Scientist: The target is a bacterial thiamine pyrophosphate enzyme N-terminal TPP-binding domain-containing protein, possibly just one domain of it: MAICPHKMFTSEEIVQTFNGLGLTHVVWIPDTTLGQWDEALRAAEGLQLVQVCREGEAWALAAGLYLGGARPMVCIQCTGLFESGDALRNVAHDYQVPVFSLIGYRSYLNASSLPGDTCLKFTEPVVEAWGLDTVFIDGPDKKPLLASHYRACQEKQIPGIALMAEGAA

The starting design is a 71-residue minibinder: SSEEERRMLKLRVRQVKRRLSILLNVKAELERTGNASQETIDIVSKGIRKSERELAEVRAALAAVGGSEDD

Predicted complex (target, then binder):
């Protein structure tokens, strides 16, 4: 197959999940894997897709949307988490805005064929260092954790991460 | 106590000012880039107006208990 759907959530599944959570906005930087959802997210009723240029901008924008009364989801790759440092520190820790992100863990599903891959090396330590409530969706049996973790974090009014296993780009 | 109430209201003023700053910066970025619908910009604008009202209210409450955010 020349083009495959996203390995963890199909476009239909992610739209259904986001609609079921009452999300109003997806704030994102699409890449080869997350970009597979682009057409479906743009077509989704009730959901506005907002693309940013840098991942720090995604956190700040989502914070403003949340404070304005929207229900945003940040969708970025783990490399974007590596670049989000100061914005994430400000939004999540200093200002305590309960922004939630779905983060693609690039390379995870191909780990055995990618020794030394820096996404594999740094993603989990970086996630741990930020100290946000995180669930790891490392297989199909854990897909329901996206919705349940989002709901739990929103009930507690804390920021959260769903880390989602992906293959290499 | 009145002193504790003044301290809590000063903290609240700082929190609302930070919230307003986030909203203003986001609105400016959305307008600059054109990356979002007018509906999205309107959501952020509504948040700004709400925060401005809350700031005025908290400032008035702080003044009513003898406090000032500037001292």
């Amino acid at each position: 197959m020349a083009i495959c759907p996203h390995k963890m959530f199909t476009s239909e599944e992610i739209v259904q999940t986001f609609n079921g959570l009452g999300l109003t906005h997806v704030v994102w930087i699409p890449d080869t894997t997350l970009g597979q959802w682009d057409e479906a997210l743009r077509a989704a009723e009730g959901l506005q897709l907002v693309q940013v240029c840098r991942e720090g901008e995604a956190w700040a924008l989502a914070a403003g949307l949340y404070l304005g009364g929207a229900r945003p989801m940040v969708c970025i790759q783990c490399t974007g988490l590596f670049e989000s440092g100061d914005a994430l520190r400000n939004v999540a820790h200093d200002y305590q805005v309960p922004v939630f992100s779905l983060i693609g863990y690039r390379s995870y599903l191909n780990a055995s064929s990618l020794p030394g891959d820096t996404c594999l090396k740094f993603t989990e330590p970086v996630v741990e260092a930020w100290g946000l409530d995180t669930v790891f969706i490392d297989g199909p049996d854990k897909k329901p954790l996206l919705a349940s973790h989002y709901r739990a974090c929103q009930e507690k009014q804390i920021p959260g991460i769903a880390l989602m296993a992906e293959g290499a780009a | 106590s009145s002193e504790e109430e003044r301290r809590m209201l000063k903290l609240r003023v700082r929190q609302v000012k930070r919230r307003l700053s986030i909203l203003l910066n986001v609105k400016a970025e959305l307008e600059r880039t054109g990356n979002a619908s007018q509906e999205t910009i309107d959501i952020v604008s509504k948040g700004i107006r709400k925060s401005e009202r809350e700031l005025a209210e908290v400032r008035a409450a702080l003044a009513a208990v003898g406090g000032s955010e500037d001292d």

Where do they meet?

Colleague: The site is mostly helical. Target A60, L61, A63, G64, L65, L67 and G68 form a nonpolar patch, with E57, D86, N90 and Y95 nearby and H25, Q48 and Q51 on strands. The binder covers it with two helices and their connecting loop. All structures and effects of edits here are inferred from a model's predictions, not measured.

Scientist: What does R19K/L30I/I43M do?

Colleague: The modelled interface deteriorates. In helix 1, K19 still rests against target L67, but I30 only grazes target L61, where leucine packs. In helix 2, M43 keeps target G68 and adds A70. Poorer packing at position 30 may be the cost, though no edit is isolated.

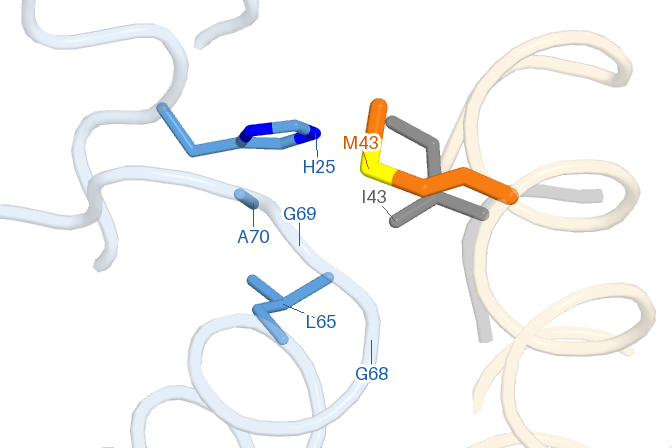
I43M near target G68 and A70, with the old side chain gray, the new one orange and target residues blue. Throughout, dashed lines are the polar contacts of just the one model drawn; the description keeps to bonds found in a majority of the models.

Scientist: And R18Q/L23R/S37D?

Colleague: This candidate is far inferior by the score, and its placement is uncertain. Originally, binder R18 lies against target Y95, L23 covers target G64 and L67, and loop residue S37 hydrogen-bonds to target Q48. Bringing a charge onto the nonpolar patch is one plausible problem.

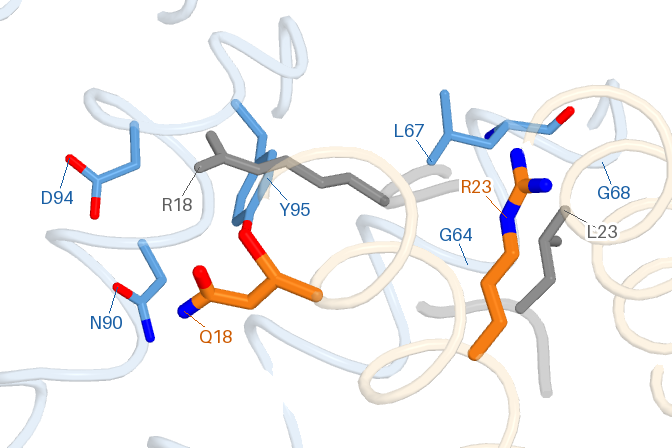
L23R and R18Q with target G64, L67 and Y95.

Scientist: How does R18V/V26I/L30R fare?

Colleague: It underperforms badly in silico, with no reliable pose. The starting V26 sits against target L61 and G64, and binder L30 also meets L61. Extra bulk or charge could disrupt that nonpolar fit, while V18 might fall short of target Y95.

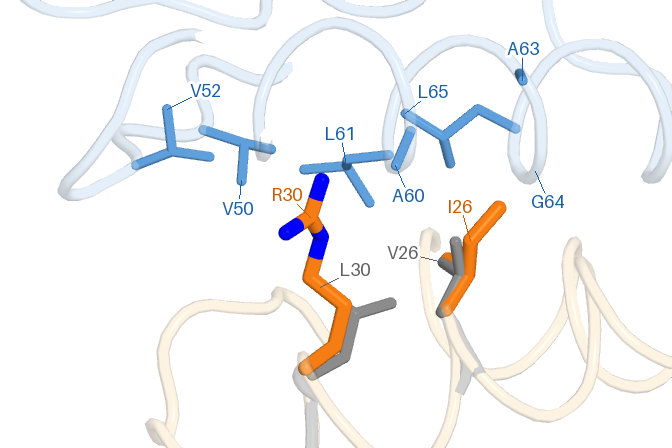
V26I and L30R laid onto the earlier pose, near target L61 and G64.

Scientist: What about L23V/V26I/L30F, all nonpolar swaps?

Colleague: The modelled interface deteriorates sharply, and the binder cannot be placed with confidence. The original side chains line helix 1 across target L61, G64 and L67, so shape appears to matter here as well as hydrophobicity.

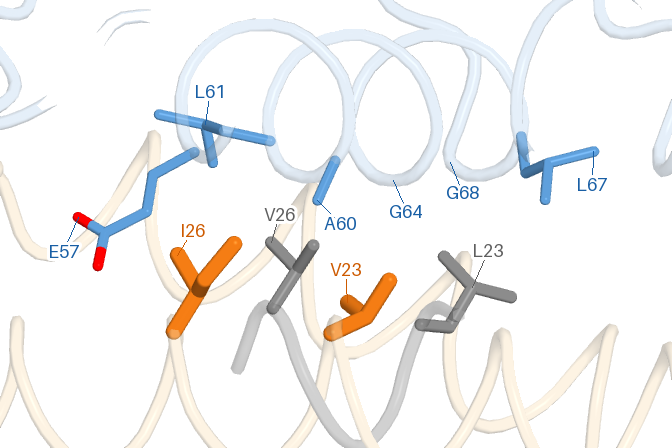
V26I and L23V beside target L61, G64 and L67.

Scientist: What happens with L30F/G47P?

Colleague: It is inferior by the score. The pose shifts, with F30 spreading from target L61 onto E57 and A60, and P47 pressing on target G68, which glycine only brushes. Binder I22 loses target A63, and V26 trades target L61 for A60. Those changes, or proline straining helix 2, may outweigh the added packing.

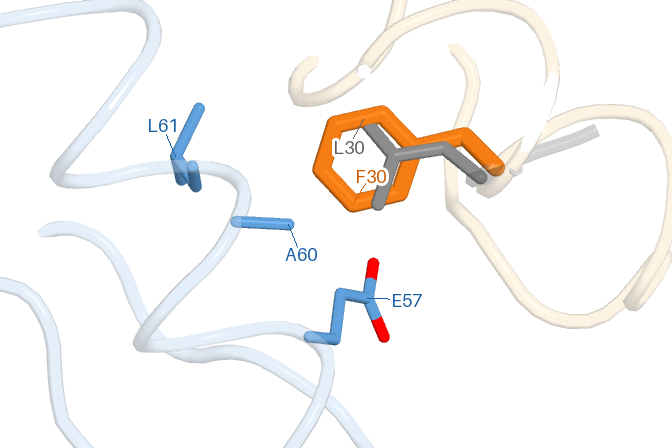
L30F with target E57, A60 and L61, the old binder laid onto the new pose.

Scientist: And I22N/E29D/I43V?

Colleague: It underperforms heavily in silico, leaving no trustworthy pose. Shorter side chains may sacrifice the packing of I22 on target A63, L67 and Y95, and of I43 on target G68. D29 also retains a negative charge at a position near target E57.

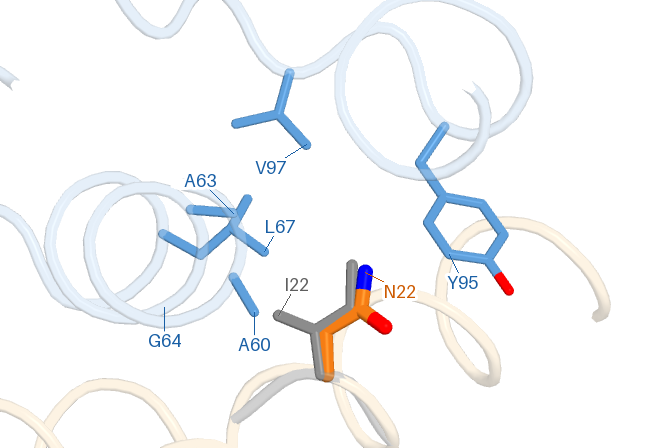
I22N laid onto the earlier pose, among target A63, L67 and Y95.

Scientist: What comes of E4R/V44L?

Colleague: The modelled interface is about level with the start, which stays the best design so far. Binder position 4 makes no lasting contact either way. In helix 2, V44 skims target G64 and L65, while the longer leucine settles against L65 without evident benefit.

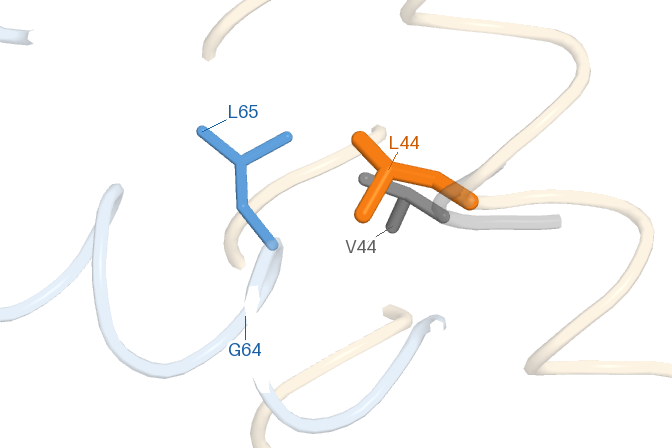
V44L beside target G64 and L65.

Scientist: How about A36R/E39R/V44T?

Colleague: By the score it is much inferior, and no dependable pose emerges. In the starting binder, A36 has no steady partner, E39 hydrogen-bonds to target Q48, and V44 lies at the nonpolar patch. Added positive charge around the loop or polarity at 44 could be responsible.

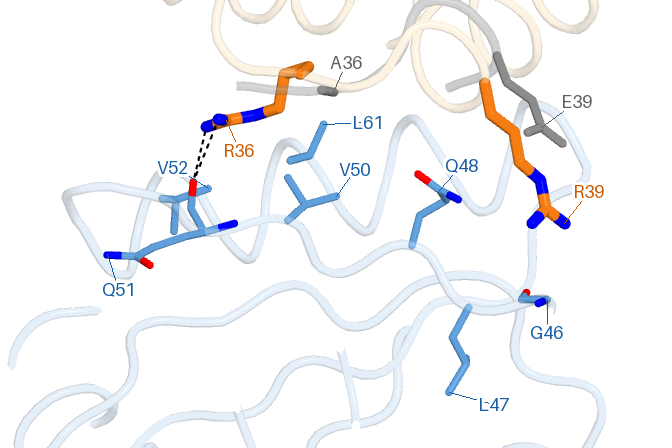
E39R and A36R near target Q48, V50 and Q51.

Scientist: What does R18Q/L23A/V44D give?

Colleague: A large deterioration in the modelled interface. Q18 keeps target Y95, but A23 loses leucine's contact with target G64 and L67, and D44 puts a carboxylate beside target G64 and L65. Binder I22 and V26 lose some packing too. New hydrogen bonds to target Y95 and Q96 apparently cannot make up for a poorly covered patch.

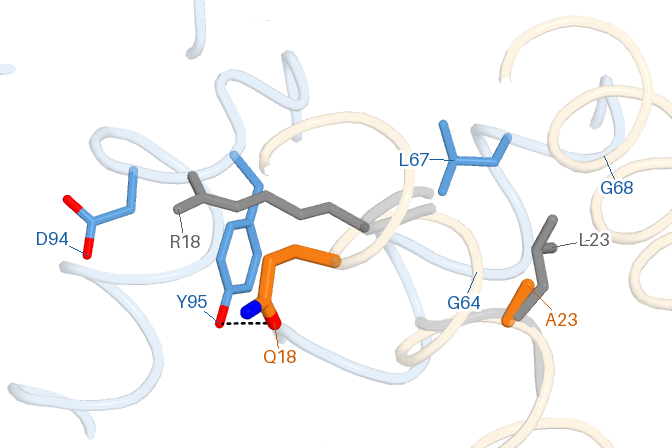
R18Q and L23A with target G64, L67 and Y95.

Scientist: And R18L/I22W/I43N?

Colleague: This candidate greatly underperforms in silico, and its pose is unresolved. Tryptophan may not fit where I22 meets target A63, L67 and Y95, and N43 makes a nonpolar contact with target G68 polar. Neither effect can be separated from that of L18, at a position facing target Y95.

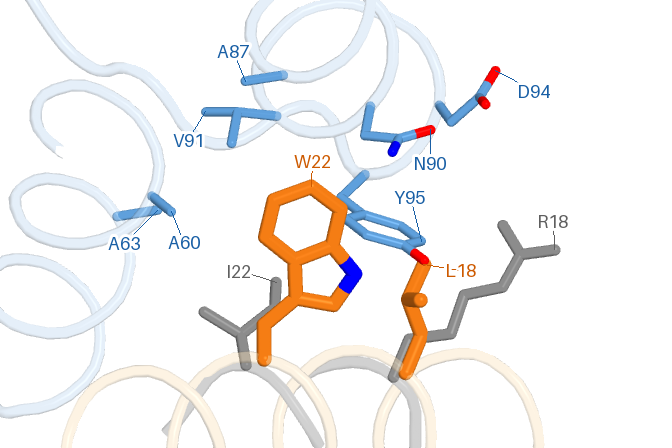
I22W and R18L laid onto the earlier pose, near target A63, N90 and Y95.

Scientist: What about I22R/V44L?

Colleague: The modelled interface improves greatly, making this the best design so far. The pose shifts, and R22 leaves isoleucine's partners to form a salt bridge with target D86, lie against A87 and hydrogen-bond to N90. Arginine suits such a spot, having a long nonpolar stem and a charged, hydrogen-donating tip. L44 now rests on target L61 and G64. Since V44L changes little alongside E4R, I22R is the likelier driver, though the two may cooperate. Both carry forward.

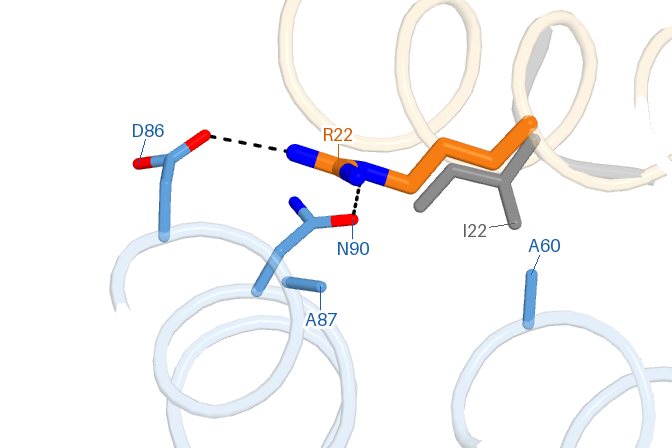
I22R with target D86, A87 and N90, the old binder laid onto the new pose.

Scientist: On that design, what does E29K/S37Y/L44M do?

Colleague: It is far inferior by the score. The binder adopts a different pose, with K29 meeting target A60 and N90. Y37 exchanges serine's bond to target Q48 for one to E57 and lies against V52 and L61, while M44 keeps target G64 but loses L61. Plausible new contacts seem to come at the expense of the overall arrangement.

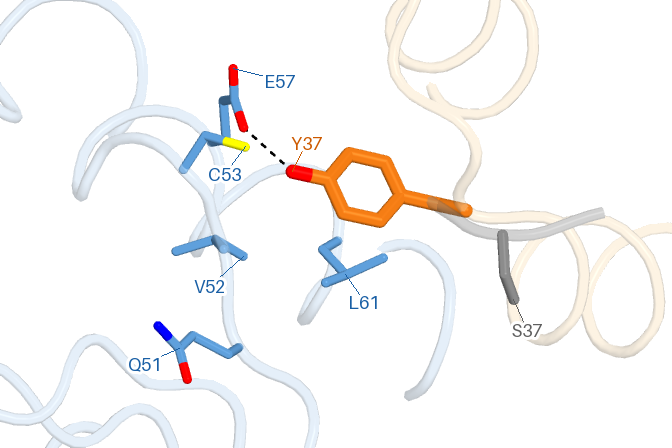
S37Y with target V52, E57 and L61, the old binder laid onto the new pose.

Scientist: How does R12Q/R19I/S37V fare?

Colleague: It outperforms the best design so far in silico, and all three edits carry forward. Where R19 contacts target L67 and Y95, I19 nestles against N90, V91 and Y95, a reasonable home for a compact hydrophobic group. Binder V16 and S51 also gain contact with target Y95. Q12 loses a hydrogen bond to the target D94 backbone, and the bonds to target Q48 disappear. The fit around Y95 may outweigh these losses, but no single edit can be credited.

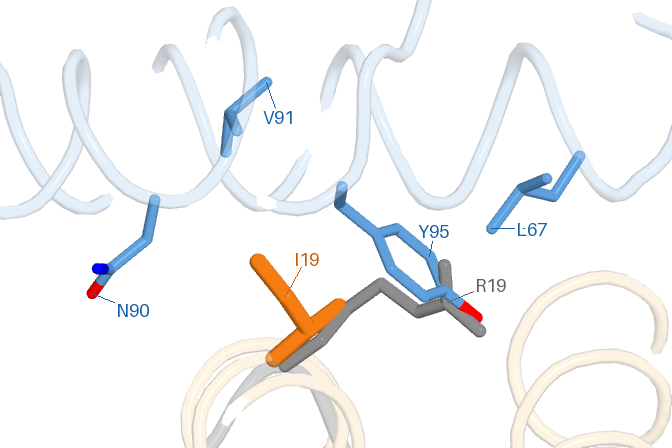
R19I among target L67, N90, V91 and Y95.

Scientist: And V16Q/R18K/V37A?

Colleague: It roughly ties by the score and is not kept. Q16 retains packing on target Y95 and adds a hydrogen bond, but binder S51 loses its own. K18 gains a salt bridge to target D86 while staying near the like-charged R89, and A37, like valine, hardly reaches target Q48. Gains and losses may cancel.

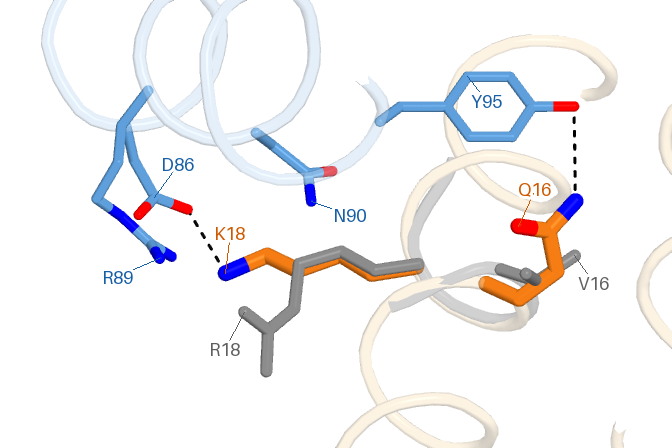
R18K and V16Q with target D86, R89, N90 and Y95.

Scientist: What happens with L30F/A36E/I43A?

Colleague: The modelled interface deteriorates severely, with no credible placement. Alanine probably cannot replace I43 against target L65 and G68. F30 adds bulk at the contact with target L61, and E36 adds charge near target V50, so the blame may be shared.

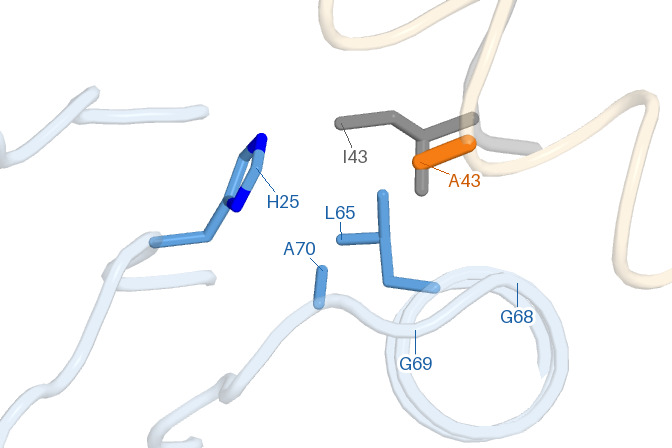
I43A near target H25, L65 and G68.

Scientist: How about I19L/V37S?

Colleague: Performance in silico is essentially unchanged, so neither edit is kept. L19 stays against target Y95 and makes a backbone hydrogen bond with N90, but loses V91. Binder S37, E39 and T40 regain bonds to target Q48, while S51 loses its bond to target Y95. The Q48 bonds therefore look optional.

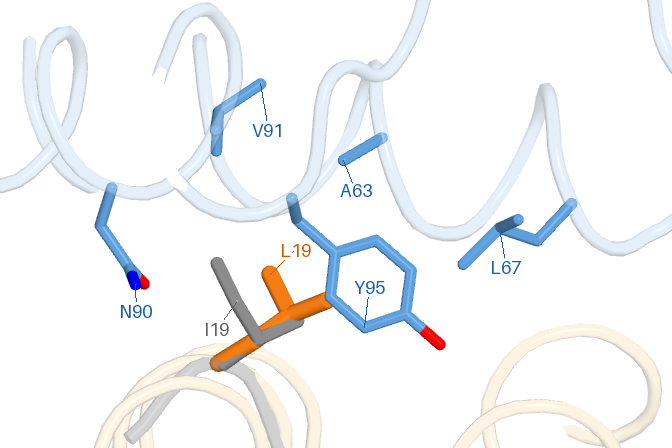
I19L with target N90, V91 and Y95.

Scientist: What does N35Y/G47T do?

Colleague: It underperforms by a wide margin in silico, and the pose is uncertain. Loop residue N35 hydrogen-bonds to the backbone of target Q51, which tyrosine may be unable to mimic. Binder G47 lies close to target G64, L67 and G68, where a branched threonine could crowd the helices.

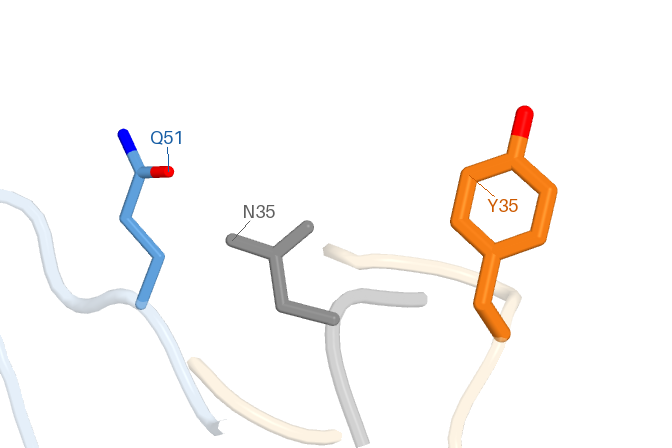
N35Y laid onto the earlier pose, beside target Q51.

Scientist: And E29K/L44H?

Colleague: This candidate is greatly inferior by the score and has no reliable pose. Histidine may be too polar to replace L44 against target L61 and G64. K29 might be expected to relieve repulsion with target E57, yet neither candidate carrying it shows a benefit.

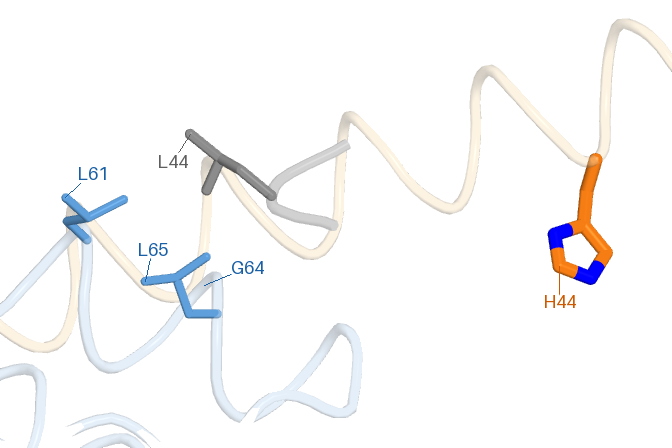
L44H laid onto the earlier pose, near target L61, G64 and L65.

Scientist: What comes of R22H/E29M/K46Y?

Colleague: The modelled interface holds about steady, and the edits are not kept. H22 lacks the salt bridge to target D86 but preserves the A87 packing and N90 hydrogen bond. M29 replaces a like-charge pairing with packing on target V52, C53 and E57, and Y46 meets target G68 as lysine does. Either the salt bridge is dispensable or the other edits compensate.

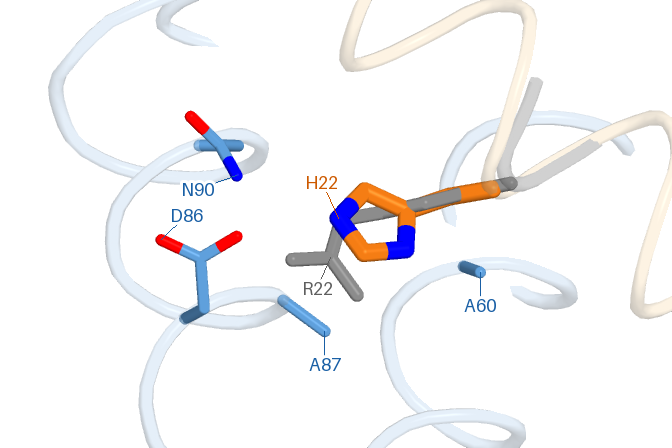
R22H with target D86, A87 and N90.

Scientist: Which design is best overall?

Colleague: The one carrying R12Q/R19I/I22R/S37V/V44L, which is far superior to the start by the score and has a confidently predicted interface: SSEEERRMLKLQVRQVKRILSRLLNVKAELERTGNAVQETIDILSKGIRKSERELAEVRAALAAVGGSEDD

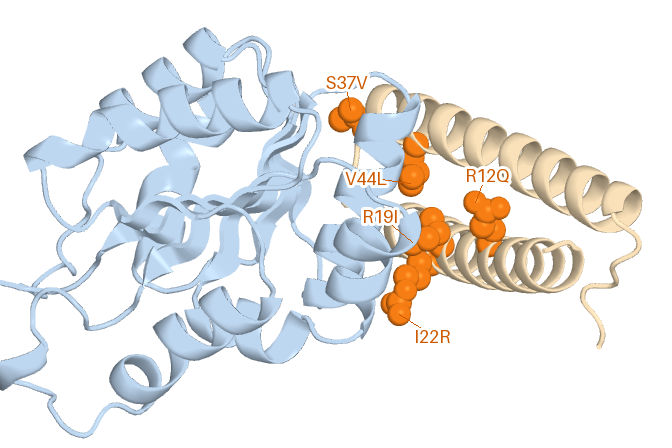
The final complex, with the target pale blue, the binder pale orange and side chains that differ from the start as orange spheres.

Scientist: So what does this target want from a binder?

Colleague: The predictions favor closely fitting aliphatic side chains over the target patch from A60 to G68, supplied by binder L23, V26, L30, I43 and L44. At binder position 22, they favor a side chain that reaches target A87 and hydrogen-bonds to N90. Arginine does so while pairing with D86, and histidine serves in one combination. Around target Y95, they favor isoleucine or leucine at binder position 19, supported by V16 and hydrogen bonds from helix 2. The best design also keeps polar links from binder N35 and T40 to target Q51 and H25, respectively, whereas bonds to target Q48 seem expendable.

The predictions disfavor candidates that shrink the nonpolar core or put charged or polar groups into it, as well as those with phenylalanine at binder position 30, lysine at 29, or proline or threonine in place of G47. Because these edits come in groups, the overall pattern is firmer than the verdict on any one substitution.